# Fitting a nanobody to the strands of a DUF1292 protein

A histidine lay on one of the target's strands, its polar, aromatic ring part of a site otherwise rich in glutamates. The target was a DUF1292 domain-containing protein from Paenibacillus, and the binder was a 118-residue nanobody.

Target sequence: MKIDIGAAGLRHDPEEGYVGNVRFRVEGHPQEYEITLFSKKGKEWEYGLHFAAESGSEERIDEVEAFLEEDDVAFDALIQAALDAENKG

Starting nanobody: EVQLVESGGGLVQPGGSLTLSCAASGFTFSIYYMAWYRQAPGKKRELVAGINTEGNTNYMDSVKGRFTISRDNAKNSVYLQMNSLRAEDTAVYYCAATFPGTRTQYYWGQGTLVTVSS

Computed backbone of the complex, before any changes:
Amino acid sequence: MKIDIGAAGLRHDPEEGYVGNVRFRVEGHPQEYEITLFSKKGKEWEYGLHFAAESGSEERIDEVEAFLEEDDVAFDALIQAALDAENKG
Amino acid sequence: EVQLVESGGGLVQPGGSLTLSCAASGFTFSIYYMAWYRQAPGKKRELVAGINTEGNTNYMDSVKGRFTISRDNAKNSVYLQMNSLRAEDTAVYYCAATFPGTRTQYYWGQGTLVTVSS
């Protein structure tokens, strides 16, 4: 599964932690996805995956989530995209 | 505990307007992705509109230009302004929320019925 990372952002709230939003596409999927990333201290990351623009196949978004849970390189790339976007907003 | 409570549904004529509200509690609202879904009898639940933690919005094509999602983080609330309502907008509307965790998990309200009929 090949992901194409688009718009990314990260903000840091000293009391709430880091909140990131990263939009991406998956080759062969018509939908755009968005992942919300959260980390209290910037070390361990939690996430929520959702559609970015339109409703899509629930089967396909479930496949994307399974991929991100099993492929640390792909998940870390999304985190890094958010981190690279810090201080640009 | 996460709770979502919808209000504002009712009977309205075609071309009319309604505002749906959803009050959220149970976690820090500012990290919620909030959405409105709807389900008509005999159909799958479908995403109507969403709003991310930064206020960026998304809409299904059939409601663009007619519906507006908004959020008020100070009131822990999300709203759906529905204008130019059509018979096909008749459905139960659900407030939905997700926030970051070890995996994606959605929390759902009980739903509020919107009927568009002359």
């Amino acid at each position: 599964m090949k992901i194409d990372i688009g718009a990314a952002g990260l903000r840091h709230d000293p009391e709430e932690g880091y909140v990131g939003n990263v939009r991406f596409r998956v080759e062969g999927h018509p939908q755009e996805y968005e992942i919300t990333l959260f980390s209290k201290k910037g070390k361990e990351w939690e996430y929520g995956l959702h559609f970015a623009a339109e409703s899509g196949s629930e089967e396909r978004i479930d496949e994307v989530e399974a991929f991100l849970e099993e492929d640390d390189v792909a998940f870390d790339a999304l985190i890094q995209a958010a981190l690279d976007a810090e201080n640009k907003g | 505990e996460v709770q979502l409570v919808e209000s504002g549904g009712g009977l309205v004529q075609p071309g009319g307007s309604l505002t749906l509200s959803c009050a959220a509690s149970g976690f820090t609202f500012s990290i919620y992705y909030m959405a409105w879904y709807r389900q008509a009898p005999g159909k799958k639940r479908e995403l109507v509109a969403g709003i991310n933690t930064e206020g960026n919005t998304n809409y299904m094509d059939s409601v663009k230009g007619r519906f507006t999602i908004s959020r008020d983080n100070a009131k822990n609330s999300v709203y759906l302004q529905m204008n130019s309502l059509r018979a096909e907008d008749t459905a139960v509307y659900y407030c939905a929320a997700t926030f970051p965790g070890t995996r994606t998990q959605y929390y759902w309200g009980q739903g509020t019925l919107v009927t568009v009929s002359s």

All structures and binding changes here were computed, with nothing measured in the lab. Each mutant was built on and compared with the working design, the best sequence up to that point. Residues are numbered sequentially along each chain, not by an antibody scheme, and CDR1 to CDR3 are the nanobody's binding loops.

## 1. Y33L/N58P

The binder's Tyr33, in CDR1, rested against target His50, while Asn58 in CDR2 lay against target Ala52 and Ala53. Once Y33L/N58P was introduced, the nanobody became a far weaker binder in the prediction. It could not be placed reliably, so no new contacts could be read. Losing an aromatic ring or constraining the backbone with proline might each have been responsible.

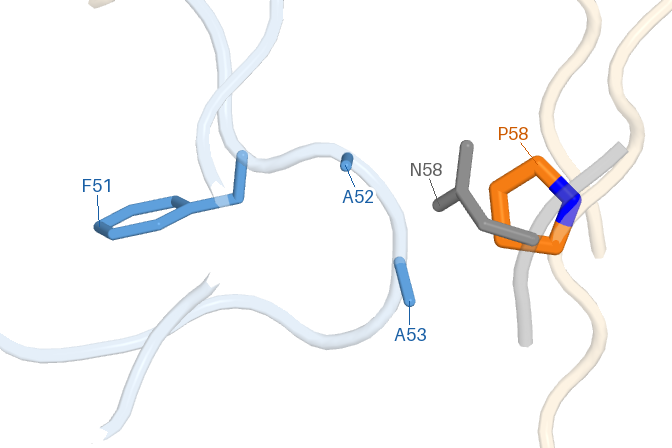
N58P beside target Phe51, Ala52 and Ala53, with the old side chain in gray, the new one in orange and target residues in blue. In every panel, a dashed line is a polar contact in that particular model; the text counts only contacts that most of the models share.

## 2. T98V

Thr98, in the binder's CDR3, had no lasting contact with the target. The T98V mutant was expected to bind about as well as the working design, and it was not kept. Valine, which has a methyl in place of threonine's hydroxyl, settled against target Gly48 and His50. CDR1 also gained packing, but its Ser30 lost a hydrogen bond to target Glu16, so the changes may have cancelled out.

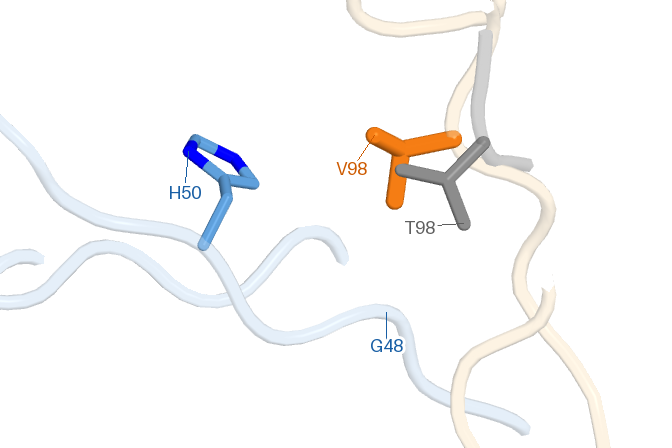
T98V with target Gly48 and His50.

## 3. N56Y/P100S

The binder's Asn56, in CDR2, only grazed target Arg23, whereas Pro100 in CDR3 nestled among target Thr36, Phe38, Glu46 and Tyr47. The bottom line on N56Y/P100S was much poorer predicted binding. No trustworthy complex emerged. A small, polar serine plausibly suited that partly aromatic patch less than proline's rigid ring, though the bulky new tyrosine could also have interfered.

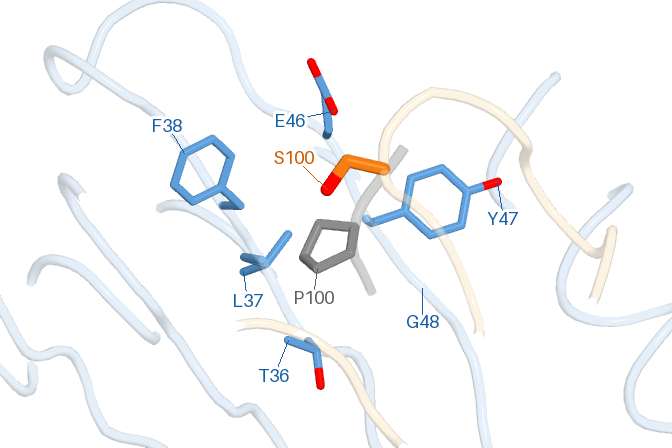
P100S among target Thr36, Phe38, Glu46 and Tyr47.

## 4. E54L/P100D

The binder's Glu54, in CDR2, lay against target Arg11 and formed a salt bridge with it, and Pro100 occupied the patch around target Phe38. Modeling suggested that, upon E54L/P100D, the binder lost much of its affinity. Its position on the target became uncertain. Aspartate might have been repelled by target Glu46, but this pair could not separate that effect from removal of the salt bridge.

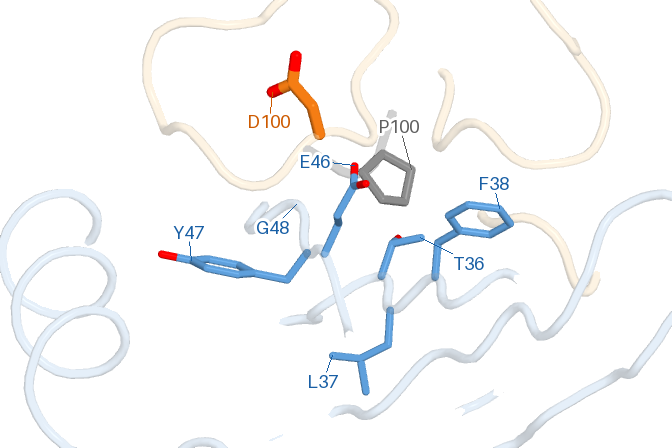
P100D with target Thr36, Phe38, Glu46 and Tyr47.

## 5. F99V

Phe99, in the binder's CDR3, made only glancing contact with target Tyr47. In the calculations, F99V appeared to boost binding, and this mutant became the working design. Valine brushed Tyr47 just as lightly, so the contacts did not explain the gain. Perhaps the smaller, branched side chain helped the loop take a suitable shape.

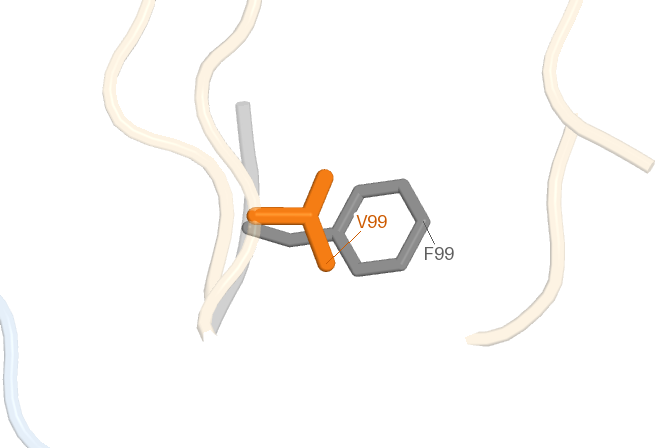
F99V, with no target residue close enough to be drawn.

## 6. T53V/T57P

In the binder's CDR2, Thr53 leaned on target Val19, hydrogen bonded to Asn21 and used its backbone to bond to Arg11. Binder Thr57 scarcely reached target Arg23. With T53V/T57P in place, the nanobody became a weaker binder in the model, and the pair was dropped.

Val53 lay against target Val19 and Thr36 without threonine's hydrogen bonds, and Pro57 made no stable contact. Binder Tyr33, Asn52 and Glu54 lost contacts too. The missing hydroxyl was a plausible cause, as was a backbone distorted by proline.

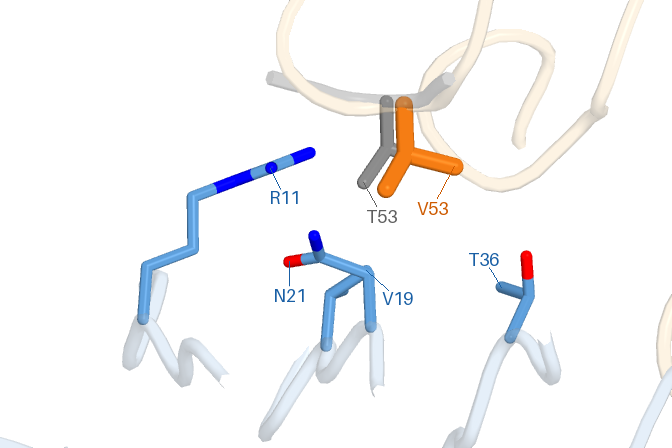
T53V near target Arg11, Val19, Asn21 and Thr36.

## 7. E54L/T98V

Binder Glu54 still formed its salt bridge with target Arg11, and binder Thr98 now skimmed target Leu49 and His50. The E54L/T98V mutant was predicted to bind more avidly than the working design, so both substitutions joined F99V.

Leu54 lay against target Gly9 and Arg11, and Val98 against Gly48 and His50. Nonpolar packing apparently outweighed the loss of the salt bridge and some contacts elsewhere; exposed salt bridges often contribute little because water competes for the charges. T98V had looked neutral alone, but that was before F99V, so the credit belonged to the pair.

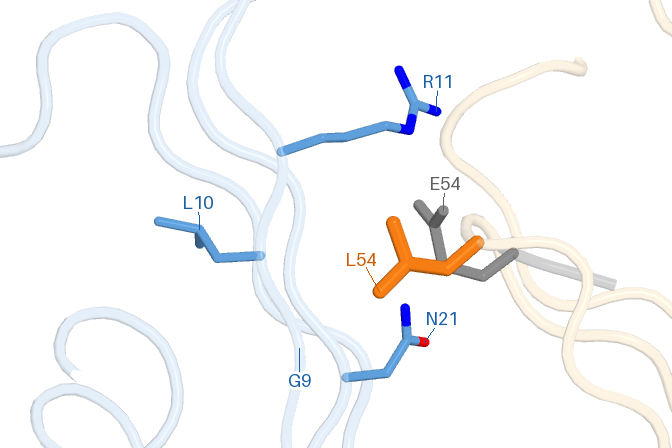
E54L beside target Gly9, Leu10, Arg11 and Asn21.

## 8. L54F/T104S

Binder Leu54 touched target Gly9 and Arg11. In CDR3, Thr104 sat against target Gly48 and hydrogen bonded to Glu65 and the backbone of Leu49. The computed verdict on L54F/T104S was far poorer binding.

The contacts offered no clear explanation: Phe54 additionally reached target Leu10 and Asn21, and Ser104 preserved threonine's interactions. The ring may have fitted awkwardly, or threonine's methyl may have been steadying CDR3.

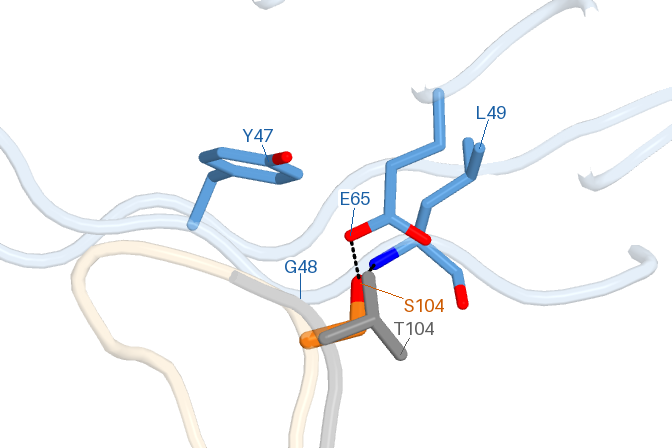
T104S with target Tyr47, Gly48, Leu49 and Glu65.

## 9. Y33R/T53V

Binder Tyr33 lay on target His50, while binder Thr53 engaged target Arg11, Val19 and Asn21. Modeling indicated a large loss of affinity upon Y33R/T53V, and it produced no dependable arrangement of the two proteins. Arginine might seem suited to an acidic target, but its local partner would have been a histidine, probably a better match for an aromatic ring. Removing the Thr53 hydroxyl could have contributed as well.

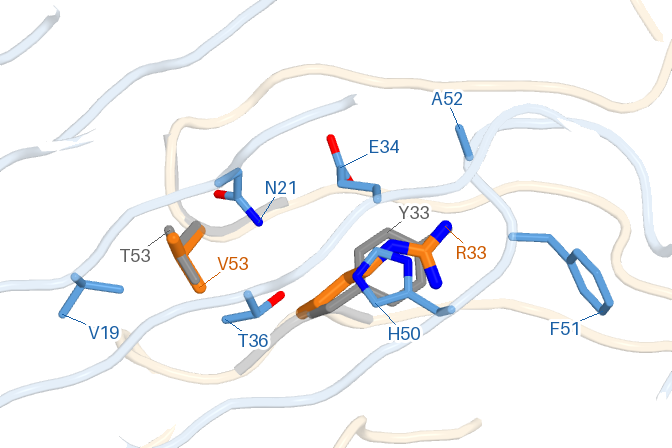
Y33R/T53V with target residues including Val19, Asn21, Glu34 and His50.

## 10. Y33N/P100V

This mutant replaced the binder's Tyr33, over target His50, and Pro100, against target Phe38, Glu46 and Tyr47. According to the prediction, Y33N/P100V severely compromised binding. Yet Asn33 still met His50, and Val100 reached proline's partners plus target Thr36. Any defect presumably lay in the quality of the fit or the stiffness of the loop, since the contacts themselves survived.

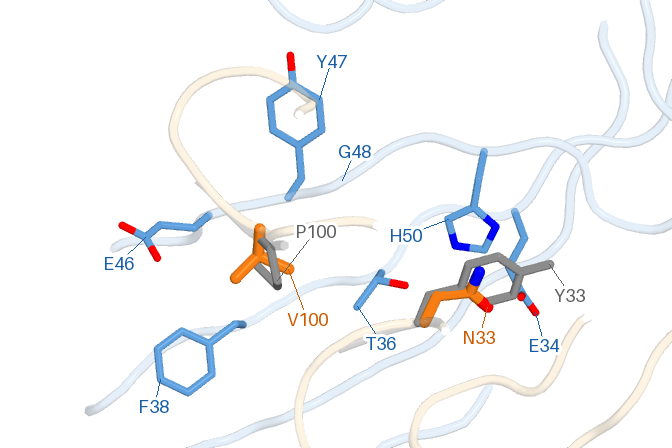
Y33N/P100V with target residues including Thr36, Phe38, Tyr47 and His50.

## 11. S30I/I31E

In the binder's CDR1, Ser30 hydrogen bonded to target Glu16 and, through its backbone, to Arg11. Its neighbor Ile31 fitted against target Glu16, Val19 and Phe38. Once S30I/I31E was introduced, predicted binding weakened.

Ile30 merely brushed target Glu16 and Val19, and Glu31 found no regular partner. The pair had removed a hydrogen bond donor and put a negative charge near a partly greasy, partly acidic surface, and either change could have hurt.

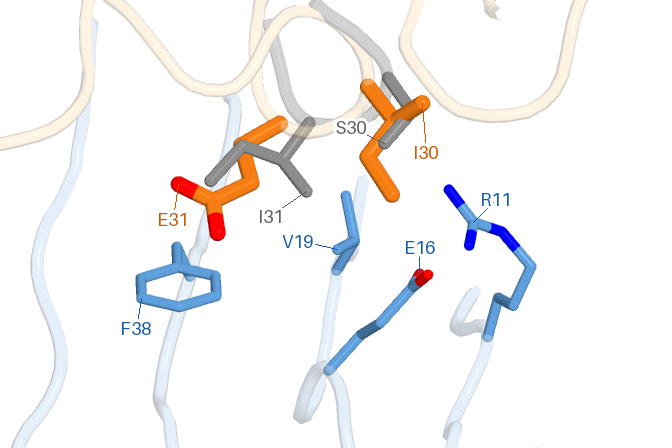
S30I/I31E near target Arg11, Glu16, Val19 and Phe38.

## 12. Y33N

Here the binder's Tyr33, the partner of target His50, was changed alone. The Y33N mutant was expected to bind less avidly than the working design. Asn33 remained against His50 while contacts shifted elsewhere, suggesting that a small amide could not replace the broad face of a ring. The loss was milder than in mutant 10, which implied that P100V had done harm of its own there.

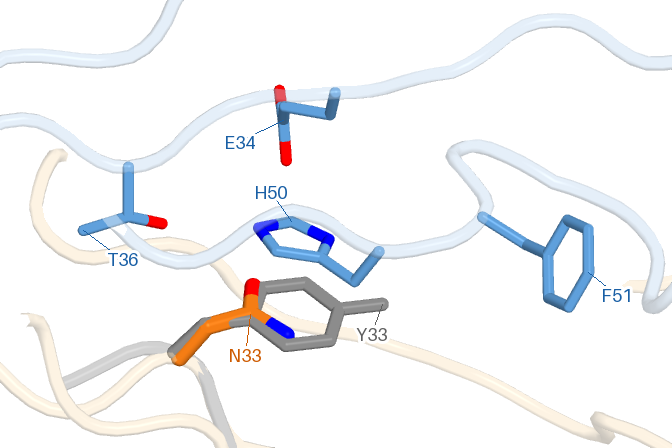
Y33N with target Glu34, Thr36, His50 and Phe51.

## 13. L54D/P100D

Binder Leu54 covered target Gly9 and Arg11, and binder Pro100 sat against target Phe38, Glu46 and Tyr47. The upshot of L54D/P100D was much poorer modeled binding.

Asp54 restored a salt bridge to target Arg11 and hydrogen bonded to Asn21, while Asp100 bonded to the backbone of target Gly48. However, binder Ser30 and Thr53 lost hydrogen bonds. The new polar contacts may not have repaid the cost of stripping water from charged groups, especially beside target Glu46.

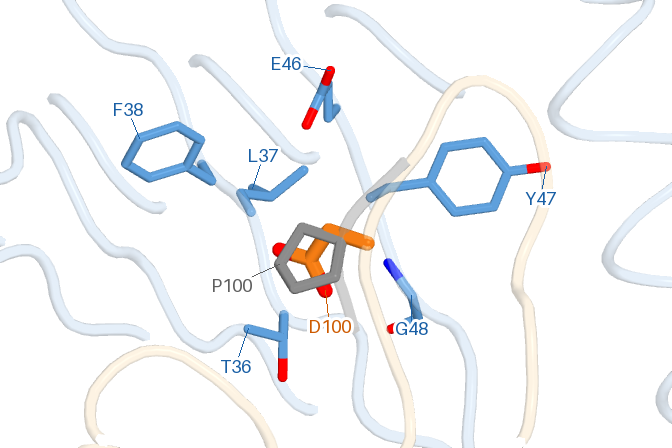
P100D among target Thr36, Phe38, Glu46, Tyr47 and Gly48.

## 14. R103W/T104V

In the binder's CDR3, Arg103 lightly touched target Tyr47, Glu65 and Glu69, while Thr104 met Gly48 and hydrogen bonded to Leu49 and Glu65. In the calculations, R103W/T104V appeared to compromise binding badly. Neither new residue held on to the target. Valine lacks the hydroxyl behind threonine's side-chain bonds, a likely cause, although the large tryptophan might also have displaced the loop.

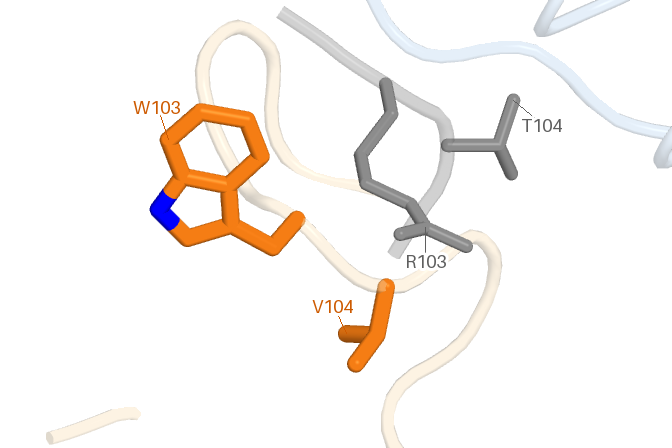
R103W/T104V, with the old binder laid onto the new pose and no target residue near enough to be drawn.

## 15. T28H/T102R

The binder's Thr28, in CDR1, had no persistent target contact, and Thr102 in CDR3 just grazed target Tyr47 and Glu69. With T28H/T102R introduced, the nanobody became a tighter binder in the prediction, and both substitutions were carried forward.

His28 brushed target Phe38, and Arg102 kept threonine's faint contacts, which left the gain largely unexplained. Longer-range attraction between arginine and the acidic target was one possibility, but neither substitution was tested alone.

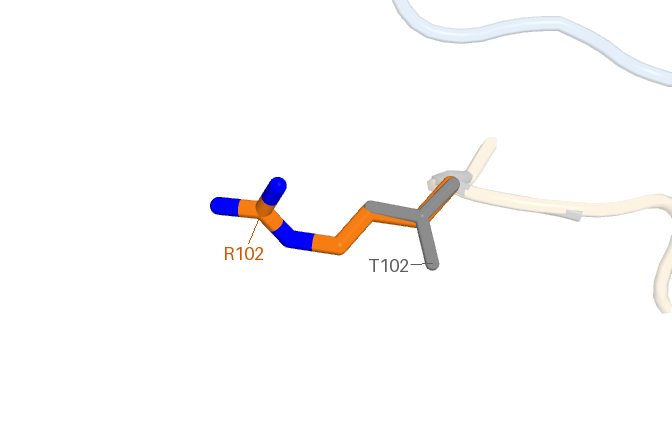
T102R, with no target residue within drawing distance.

## 16. Y59W

Tyr59, in the binder's CDR2, was in marginal contact with target Ala53. Modeling suggested that the binder lost affinity upon Y59W, so tyrosine stayed. Trp59 touched Ala53 no more firmly, and the binder's framework residue Leu47 stopped packing against target Ser55. The larger ring may have nudged its surroundings without adding useful contact.

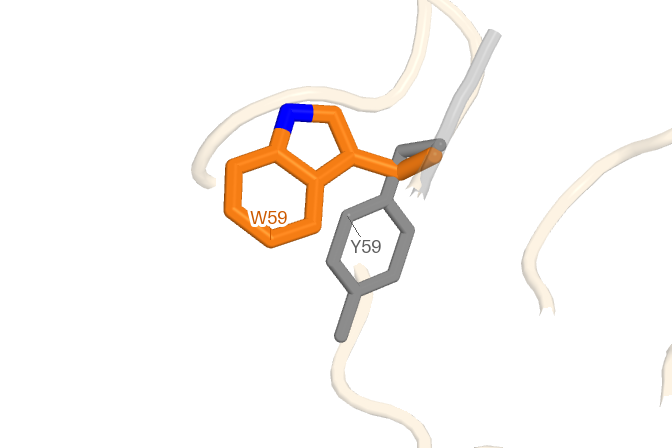
Y59W, with no target residue close enough to appear.

## What the predictions favored

The best design overall was mutant 15, which carried T28H/E54L/T98V/F99V/T102R. It was predicted to bind far better than the starting nanobody, and its interface was modeled with confidence.

Final nanobody: EVQLVESGGGLVQPGGSLTLSCAASGFHFSIYYMAWYRQAPGKKRELVAGINTLGNTNYMDSVKGRFTISRDNAKNSVYLQMNSLRAEDTAVYYCAAVVPGRRTQYYWGQGTLVTVSS

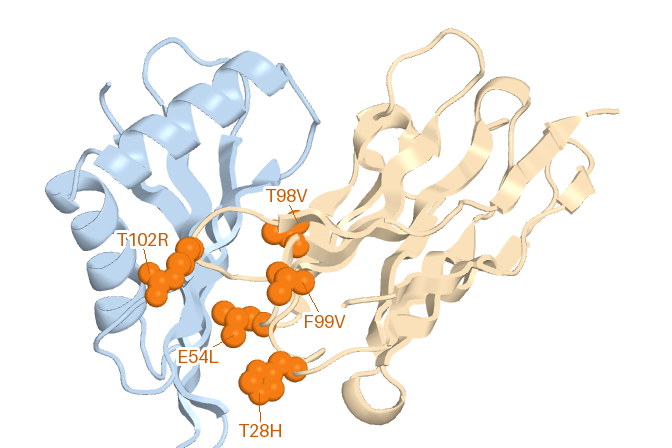
The whole final complex, with the target in pale blue, the binder in pale orange and side chains that differ from the start as orange spheres.

Against the target's strands, the predictions favored uncharged side chains of the proper shape. These included an aromatic ring at binder position 33 for target His50, proline at 100 for the patch around target Phe38 and Tyr47, and isoleucine at 31 near target Val19. Binder Leu54 and Val98 were favored together, as were His28 and Arg102 at the rim, and valine was preferred to phenylalanine at 99.

The favored designs also kept hydroxyls on binder Ser30, Thr53 and Thr104, facing target Glu16, Asn21 and Glu65 respectively, although these were only ever changed in pairs of substitutions. Binder Leu47, Asn52, Asn58, Asp61 and Gly101 completed the modeled interface, with Gly101 bonding backbone to backbone with target Tyr47.

The predictions argued against asparagine at 33 and tryptophan at 59. They also disfavored every pair that replaced Pro100 or Thr104, put proline into CDR2, or placed a new acidic side chain near the target's glutamates. Extra contacts alone were a poor guide: the favored designs added modest nonpolar packing while keeping the central hydrogen bonds in place.